# Nanobody design against a PemK-like protein

The target was the PemK-like protein of Schleiferilactobacillus harbinensis.

Target sequence: METGDLCLFYVPYPEDSSGDGKTRPVAVLALSDGEHVLLYTVTTKYENKSATIKKQYAPIKQWQQAGLDHPSWIDVRGVLRVPRKLLEQRRVLWVGRLTAEDMTIWADYIRRRGKRA

Starting nanobody, numbered sequentially along the chain: QVQLQESGGGLVQAGGSLRLSCAASGSISGINSMGWYRQAPGKQRELVAAIRPNGITAYANSVKGRFTISRDNAANTVYLQMNSLKPEDTAVYYCNVLRLLGDFGNDDYWGQGTQVTVSS

Modelled complex:
């Protein structure tokens, strides 16, 4: 798993839901320690969000090239830190990878969230 | 429906090589990624390697530099060349095909599994 990978990831919760299991679409950011990754939520639900929330949604402009089938966004508030070893041992369905342009957009949104002028 | 035909597993000594193949047939239009996952006894199934129609690949860290995934789009067939095999690679290897259905719905299809056993 590398930075920019898009995956469907099953994350068990304490109140595990019944049914076919809950896979979550995520974008992977590999940390420089080589031991952890950040998983950012990917969503198609953008249109009805407030203007404030939309500022935290990085667009995936080349979503078809990345392997997605609908216009999608990365929610830069929706992040989970996990050990790389745990990610590699979990059931993960690899979808594709962000383009270089979309990784730049994503990085800009992460940077903006971390800055307040 | 997608049908998967796997081949190429077996018993090999450490340091040896095997080549797995998986041919997809049936309703194959719109297939997203193809790849190989493996499951050792008492462990969860894990990604080994995956490849998109445009040739972009992903590998587990444990197999990088030793395994190579490739794809023949015309034949809808994926191959896994496994070199420098280690006892730790012993597992059942499953071919996987993913199709996205929108709003992160998906169809995923799995082969029957091919045993790979690496003796020390």
């Amino acid at each position: 798993m590398e930075t920019g990978d898009l995956c469907l990831f099953y994350v068990p919760y304490p109140e595990d839901s019944s049914g076919d299991g809950k896979t979550r679409p995520v974008a992977v950011l590999a940390l420089s320690d080589g031991e952890h990754v950040l998983l950012y939520t990917v969503t198609t639900k953008y249109e009805n969000k407030s203007a404030t929330i939309k500022k935290q949604y990085a667009p995936i402009k080349q979503w078809q090239q990345a392997g997605l089938d609908h216009p999608s966004w990365i929610d830069v508030r929706g992040v989970l830190r996990v050990p790389r070893k745990l990610l590699e041992q979990r059931r993960v369905l690899w979808v594709g990878r962000l383009t270089a342009e979309d990784m730049t957009i994503w990085a800009d949104y992460i940077r903006r969230r971390g800055k307040r002028a | 429906q997608v049908q998967l035909q796997e081949s190429g597993g077996g018993l090999v000594q450490a340091g040896g090589s095997l080549r797995l193949s998986c041919a997809a047939s049936g309703s194959i239009s719109g297939i997203n990624s193809m790849g190989w996952y493996r499951q050792a006894p008492g462990k969860q199934r894990e990604l080994v390697a995956a490849i998109r129609p445009n040739g972009i690949t992903a590998y587990a860290n444990s197999v990088k530099g030793r395994f190579t995934i490739s794809r023949d789009n015309a034949a809808n067939t994926v191959y896994l060349q496994m070199n420098s095999l280690k006892p730790e690679d012993t597992a059942v290897y499953y071919c996987n095909v993913l199709r996205l259905l929108g709003d992160f719905g998906n169809d995923d299809y799995w082969g029957q599994g091919t045993q790979v056993t690496v003796s020390s």

All structures and changes in binding described here were predicted by computation, not measured.

## CDR3 and the target's Pro25 and Val95

The first mutation, p.Phe104Met, replaced a CDR3 ring that lay against the target's Pro25, Val42, Thr43, Thr44 and Leu68. The variant was a poorer predicted binder than the start. Methionine kept no stable contact, suggesting that a flexible chain could not substitute for a broad, rigid ring.

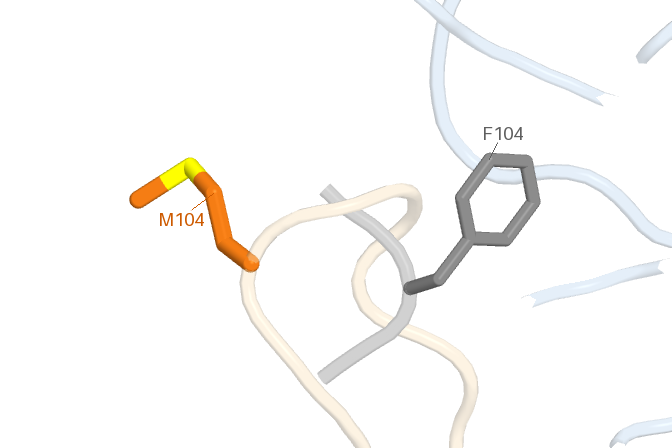
The p.Phe104Met site with the old binder laid onto the new pose, old side chain gray and new orange; target residues, blue in other close-ups, are too distant to be drawn. Each close-up shows one of several predicted models, with close polar atoms joined by dashes; a bond that most other predictions lack is treated as absent in the text.

Also in CDR3, p.Leu98Glu changed a residue resting on the target's Val95. The predicted loss was large. No reliable binding pose emerged, probably because a charge is costly to bury against a nonpolar surface.

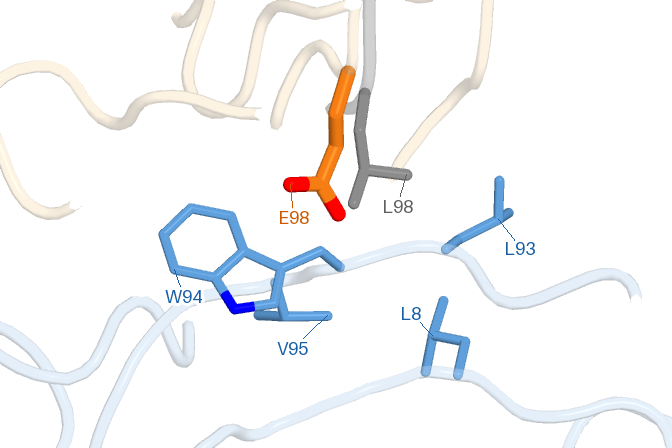
The p.Leu98Glu variant laid onto the earlier pose, with target Leu8, Leu93, Trp94 and Val95.

## CDR2 beside the target's Trp94

The mutation p.Ile56Thr altered a side chain touching the target's Trp94. This variant ranked higher and became the best design so far. Threonine only grazed target Trp94 and Arg97, and binder Asp103 lost its salt bridge to target Lys45. The contacts did not explain the gain, though less bulk may have helped.

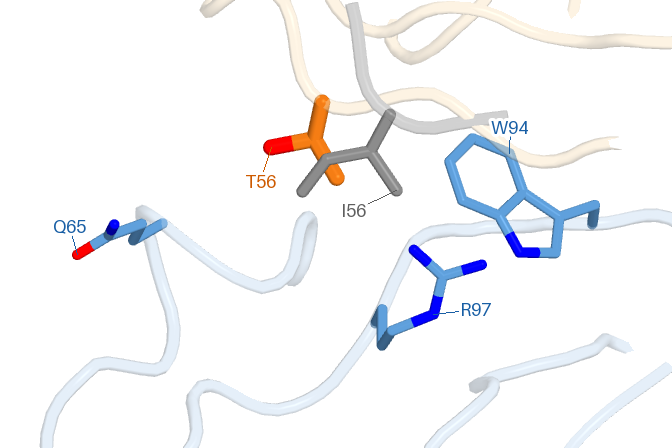
The p.Ile56Thr site with target Gln65, Trp94 and Arg97.

Next, p.Thr56Val exchanged that lightly touching threonine for a nonpolar residue of similar shape. Predicted binding was essentially unchanged, and threonine stayed. Valine sat against target Trp94, while binder Leu47 lost contact with it. Size therefore seemed more important than polarity at position 56.

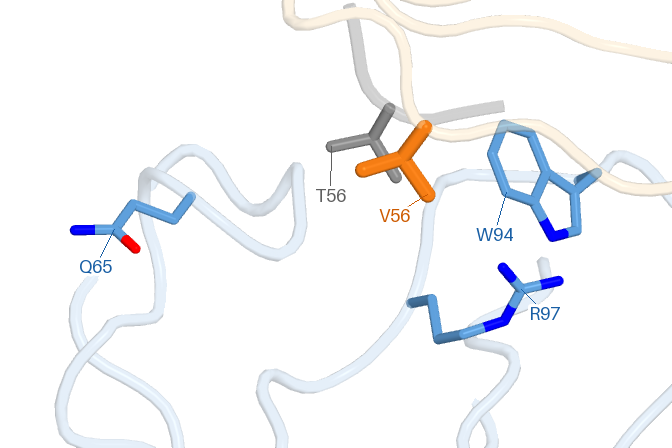
The p.Thr56Val site with target Gln65, Trp94 and Arg97.

With p.Ile51Val, a residue that only brushed the target's Trp94 was shortened. The result was a predicted loss against the best design so far. Valine brushed Trp94 too, but binder Leu47 and Leu100 lost their contacts with target Trp94 and Asp69, respectively. Isoleucine may have supported the binder's own structure.

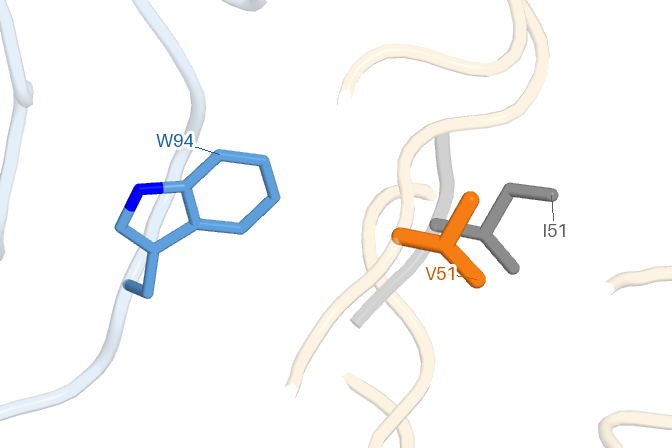
The p.Ile51Val site with target Trp94.

## The middle of CDR3

The mutation p.Phe104Tyr added a hydroxyl to the ring lying against target Pro25, Val42, Thr43 and Thr44. It ranked about level and was not kept. Tyrosine preserved those contacts, reached target Leu68 and hydrogen-bonded to target Ser72. The ring itself appeared to be what mattered.

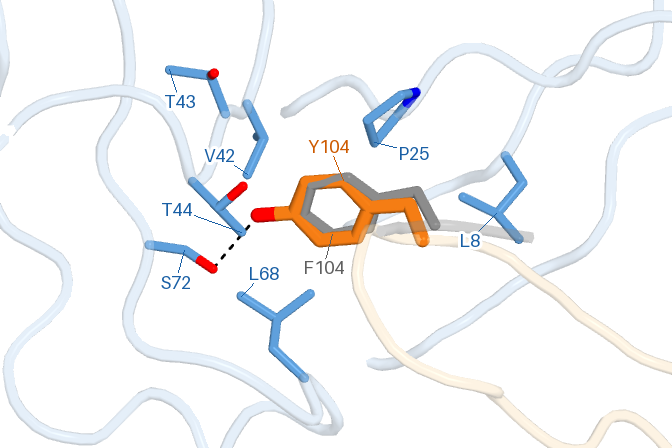
The p.Phe104Tyr site with target Pro25, Val42, Thr43, Thr44, Leu68 and Ser72.

Nearby, p.Leu100Tyr replaced a leucine in contact with the target's Asp69. There was no clear predicted gain or loss, so leucine remained. Tyrosine only skimmed Asp69, and binder Phe104 lost contact with target Val42 and Thr44. The position seemed to tolerate a ring without profiting from it.

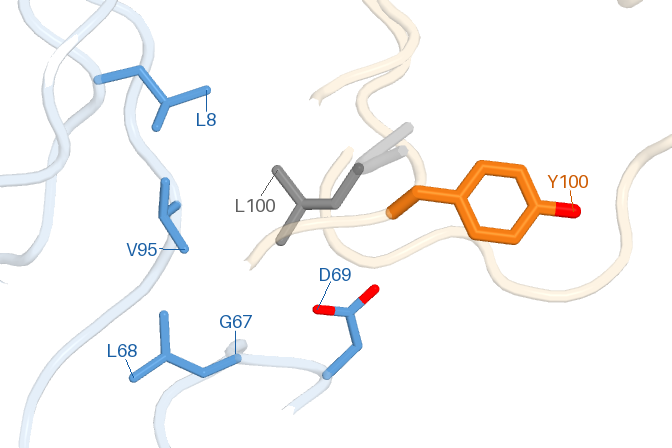
The p.Leu100Tyr site with target Leu8, Asp69 and Val95.

## CDR1 and CDR2 along the Trp94 strand

In CDR1, p.Ser33Asn enlarged a residue that touched the target's Trp94 and hydrogen-bonded to its backbone. The variant was a much poorer predicted binder. Asparagine bonded to the backbone of both Trp94 and Val95, but hydrogen bonds from binder Asn32, Thr57 and Gly102 to target Gly67, Arg97 and Asp69, respectively, disappeared. The larger side chain may have displaced the surrounding loops.

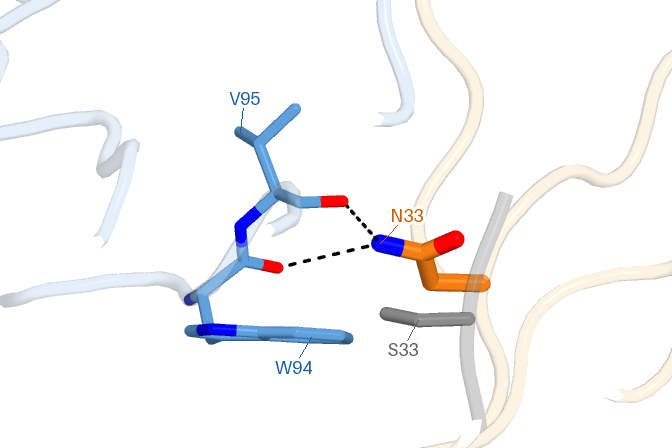
The p.Ser33Asn site with target Trp94 and Val95.

In CDR2, p.Ala58Gly removed a methyl group that met the target's Trp94. It brought a predicted gain and joined Thr56 in the best design so far. Glycine made only faint contact with target Trp94 and Arg97, but binder Leu100 reached target Val95 and the Asp103 salt bridge to target Lys45 returned. Extra room or backbone freedom perhaps let the binder settle better.

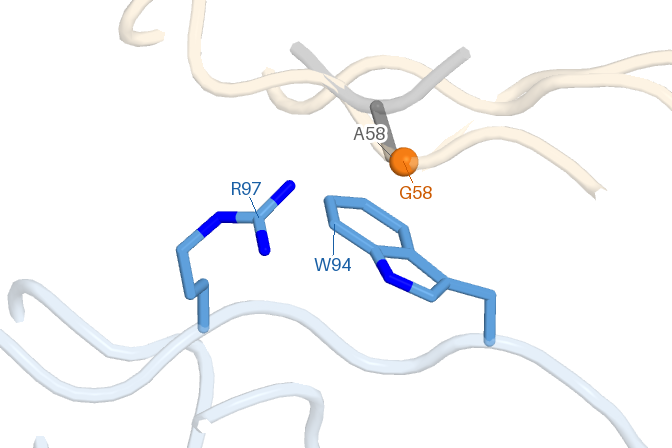
The p.Ala58Gly site with target Trp94 and Arg97.

## CDR3 around the target's Val95

The mutation p.Leu100Asp placed a carboxylate where leucine now touched target Asp69 and Val95. The variant ranked far lower. Its pose could not be modelled with confidence, plausibly because aspartate repelled Asp69 and offered Val95 little nonpolar surface.

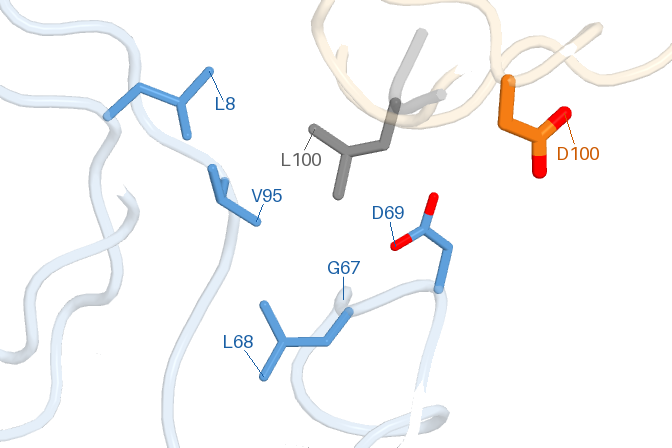
The p.Leu100Asp variant laid onto the earlier pose, with target Leu8, Asp69 and Val95.

Binder Leu98, by then touching target Leu93 and Val95, was changed by p.Leu98Asp. A large predicted loss followed. As with glutamate, no dependable pose was found, consistent with an acid being unsuited to this hydrophobic patch.

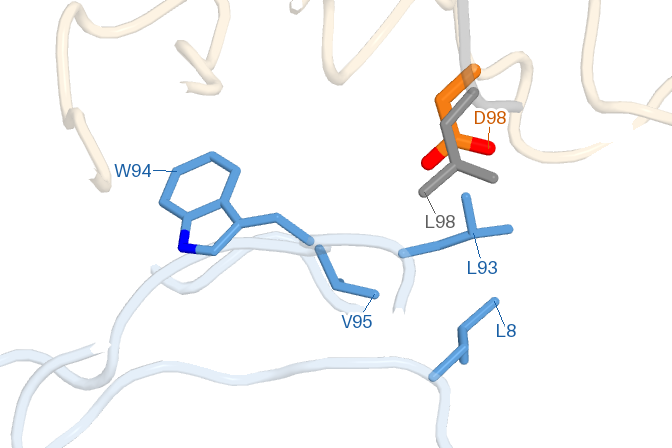
The p.Leu98Asp variant laid onto the earlier pose, with target Leu8, Leu93, Trp94 and Val95.

With p.Leu100Met, the residue against target Asp69 and Val95 became longer and more flexible. This was an about equally good predicted binder, and leucine was retained. Methionine kept both contacts and reached target Leu8, suggesting that several largely nonpolar shapes could serve here.

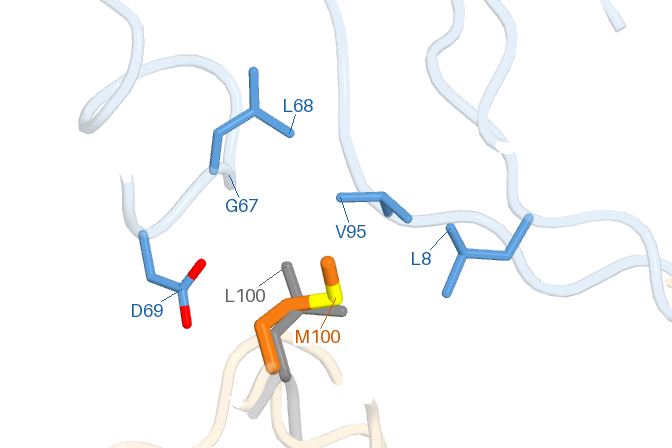
The p.Leu100Met site with target Leu8, Asp69 and Val95.

## The binder surface around the target's Trp94

The mutation p.Gly58Ser restored a side chain where glycine had only grazed target Trp94 and Arg97. It ranked far below the best design so far. Serine touched Trp94 and hydrogen-bonded to target Asp5, but binder Tyr37 lost target Leu93, and binder Arg52 lost target Gln65 and Ala66. With alanine also below glycine, the position appeared to have little room.

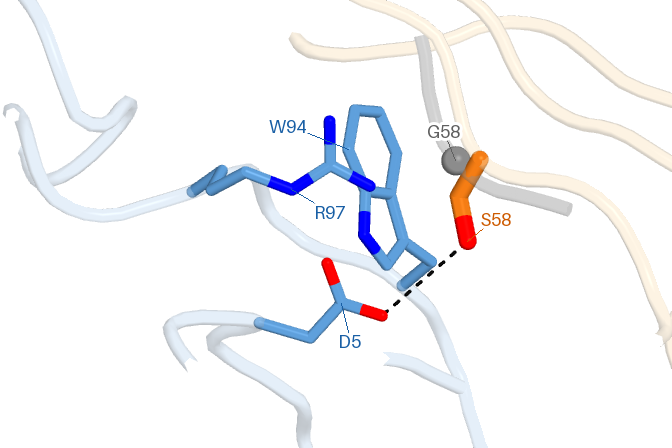
The p.Gly58Ser site with target Asp5, Trp94 and Arg97.

Another small CDR2 residue touching target Trp94 was enlarged by p.Ala50Ile. The predicted loss was large. No trustworthy pose was obtained; the branched side chain probably took up space that the tryptophan needed.

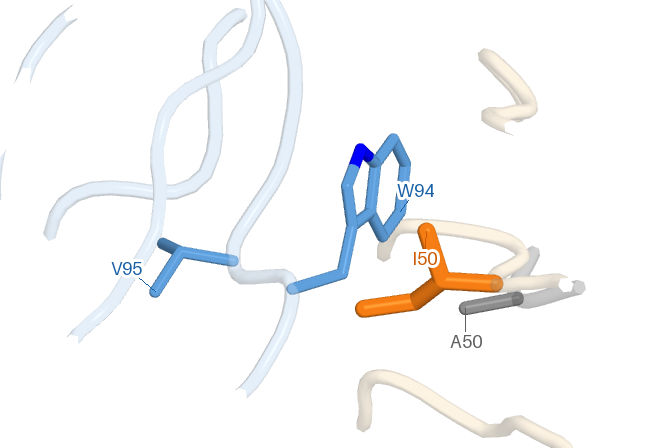
The p.Ala50Ile variant laid onto the earlier pose, with target Trp94 and Val95.

The mutation p.Arg52Ser shortened a CDR2 residue that hydrogen-bonded to the backbone of target Gln65 and lay along Ala66, Gly67, Trp94 and Gly96. The variant was a far poorer predicted binder. Of those contacts, serine kept only Trp94, and binder Tyr59 lost its backbone hydrogen bond to target Met1. Arginine's reach was likely needed to span this surface.

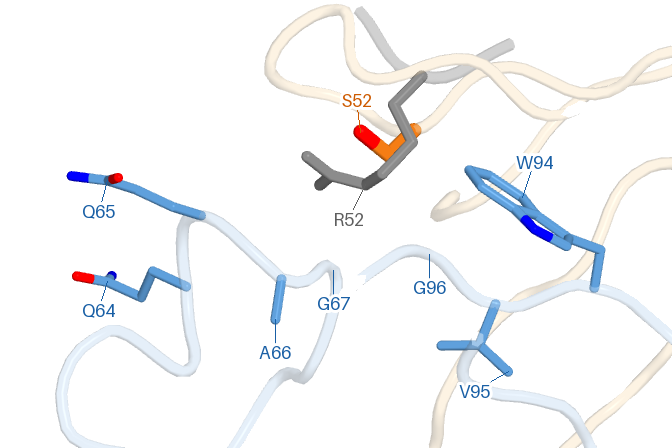
The p.Arg52Ser site with target Gln65, Ala66, Gly67, Trp94 and Gly96.

## CDR3 at the target's Leu93 and Val95

The mutation p.Leu98Gly removed the side chain lying against target Leu93 and Val95. It ranked much lower. The pose was again unresolved, and since glycine adds no charge, losing leucine's nonpolar bulk may have contributed in every variant at this position.

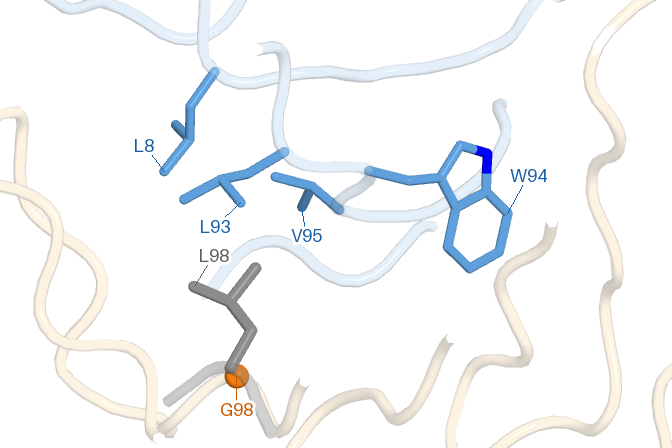
The p.Leu98Gly variant laid onto the earlier pose, with target Leu8, Leu93, Trp94 and Val95.

## The resulting interface

The best design overall carried p.Ile56Thr and p.Ala58Gly. It was a far better predicted binder than the start, with moderate confidence in its modelled interface.

Final sequence: QVQLQESGGGLVQAGGSLRLSCAASGSISGINSMGWYRQAPGKQRELVAAIRPNGTTGYANSVKGRFTISRDNAANTVYLQMNSLKPEDTAVYYCNVLRLLGDFGNDDYWGQGTQVTVSS

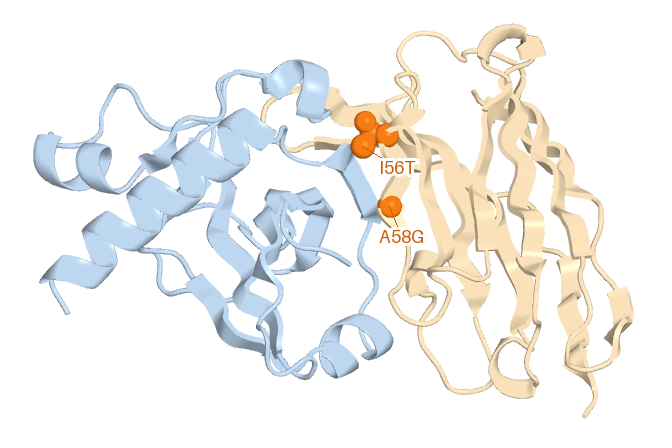
The whole final complex, with the target pale blue, the binder pale orange and the changed side chains as orange spheres.

The modelled interface centred on the target's Leu93, Trp94 and Val95. Around Trp94, the predictions favored small binder residues: serine at 33, alanine at 50, threonine or valine at 56 and glycine at 58. They also favored keeping binder Ile51 and the long Arg52, which linked Trp94 to the target's Gln65 backbone. Binder Tyr37 and Trp110 covered target Leu93 but were never varied.

In CDR3, the predictions favored leucine at 98 against target Leu93 and Val95, an uncharged, largely nonpolar residue at 100, and an aromatic ring at 104 against target Pro25 and Val42 to Thr44. They disfavored acids at 98 or 100, glycine at 98, and added bulk at 33, 50 or 58, even where the larger residue made a new hydrogen bond.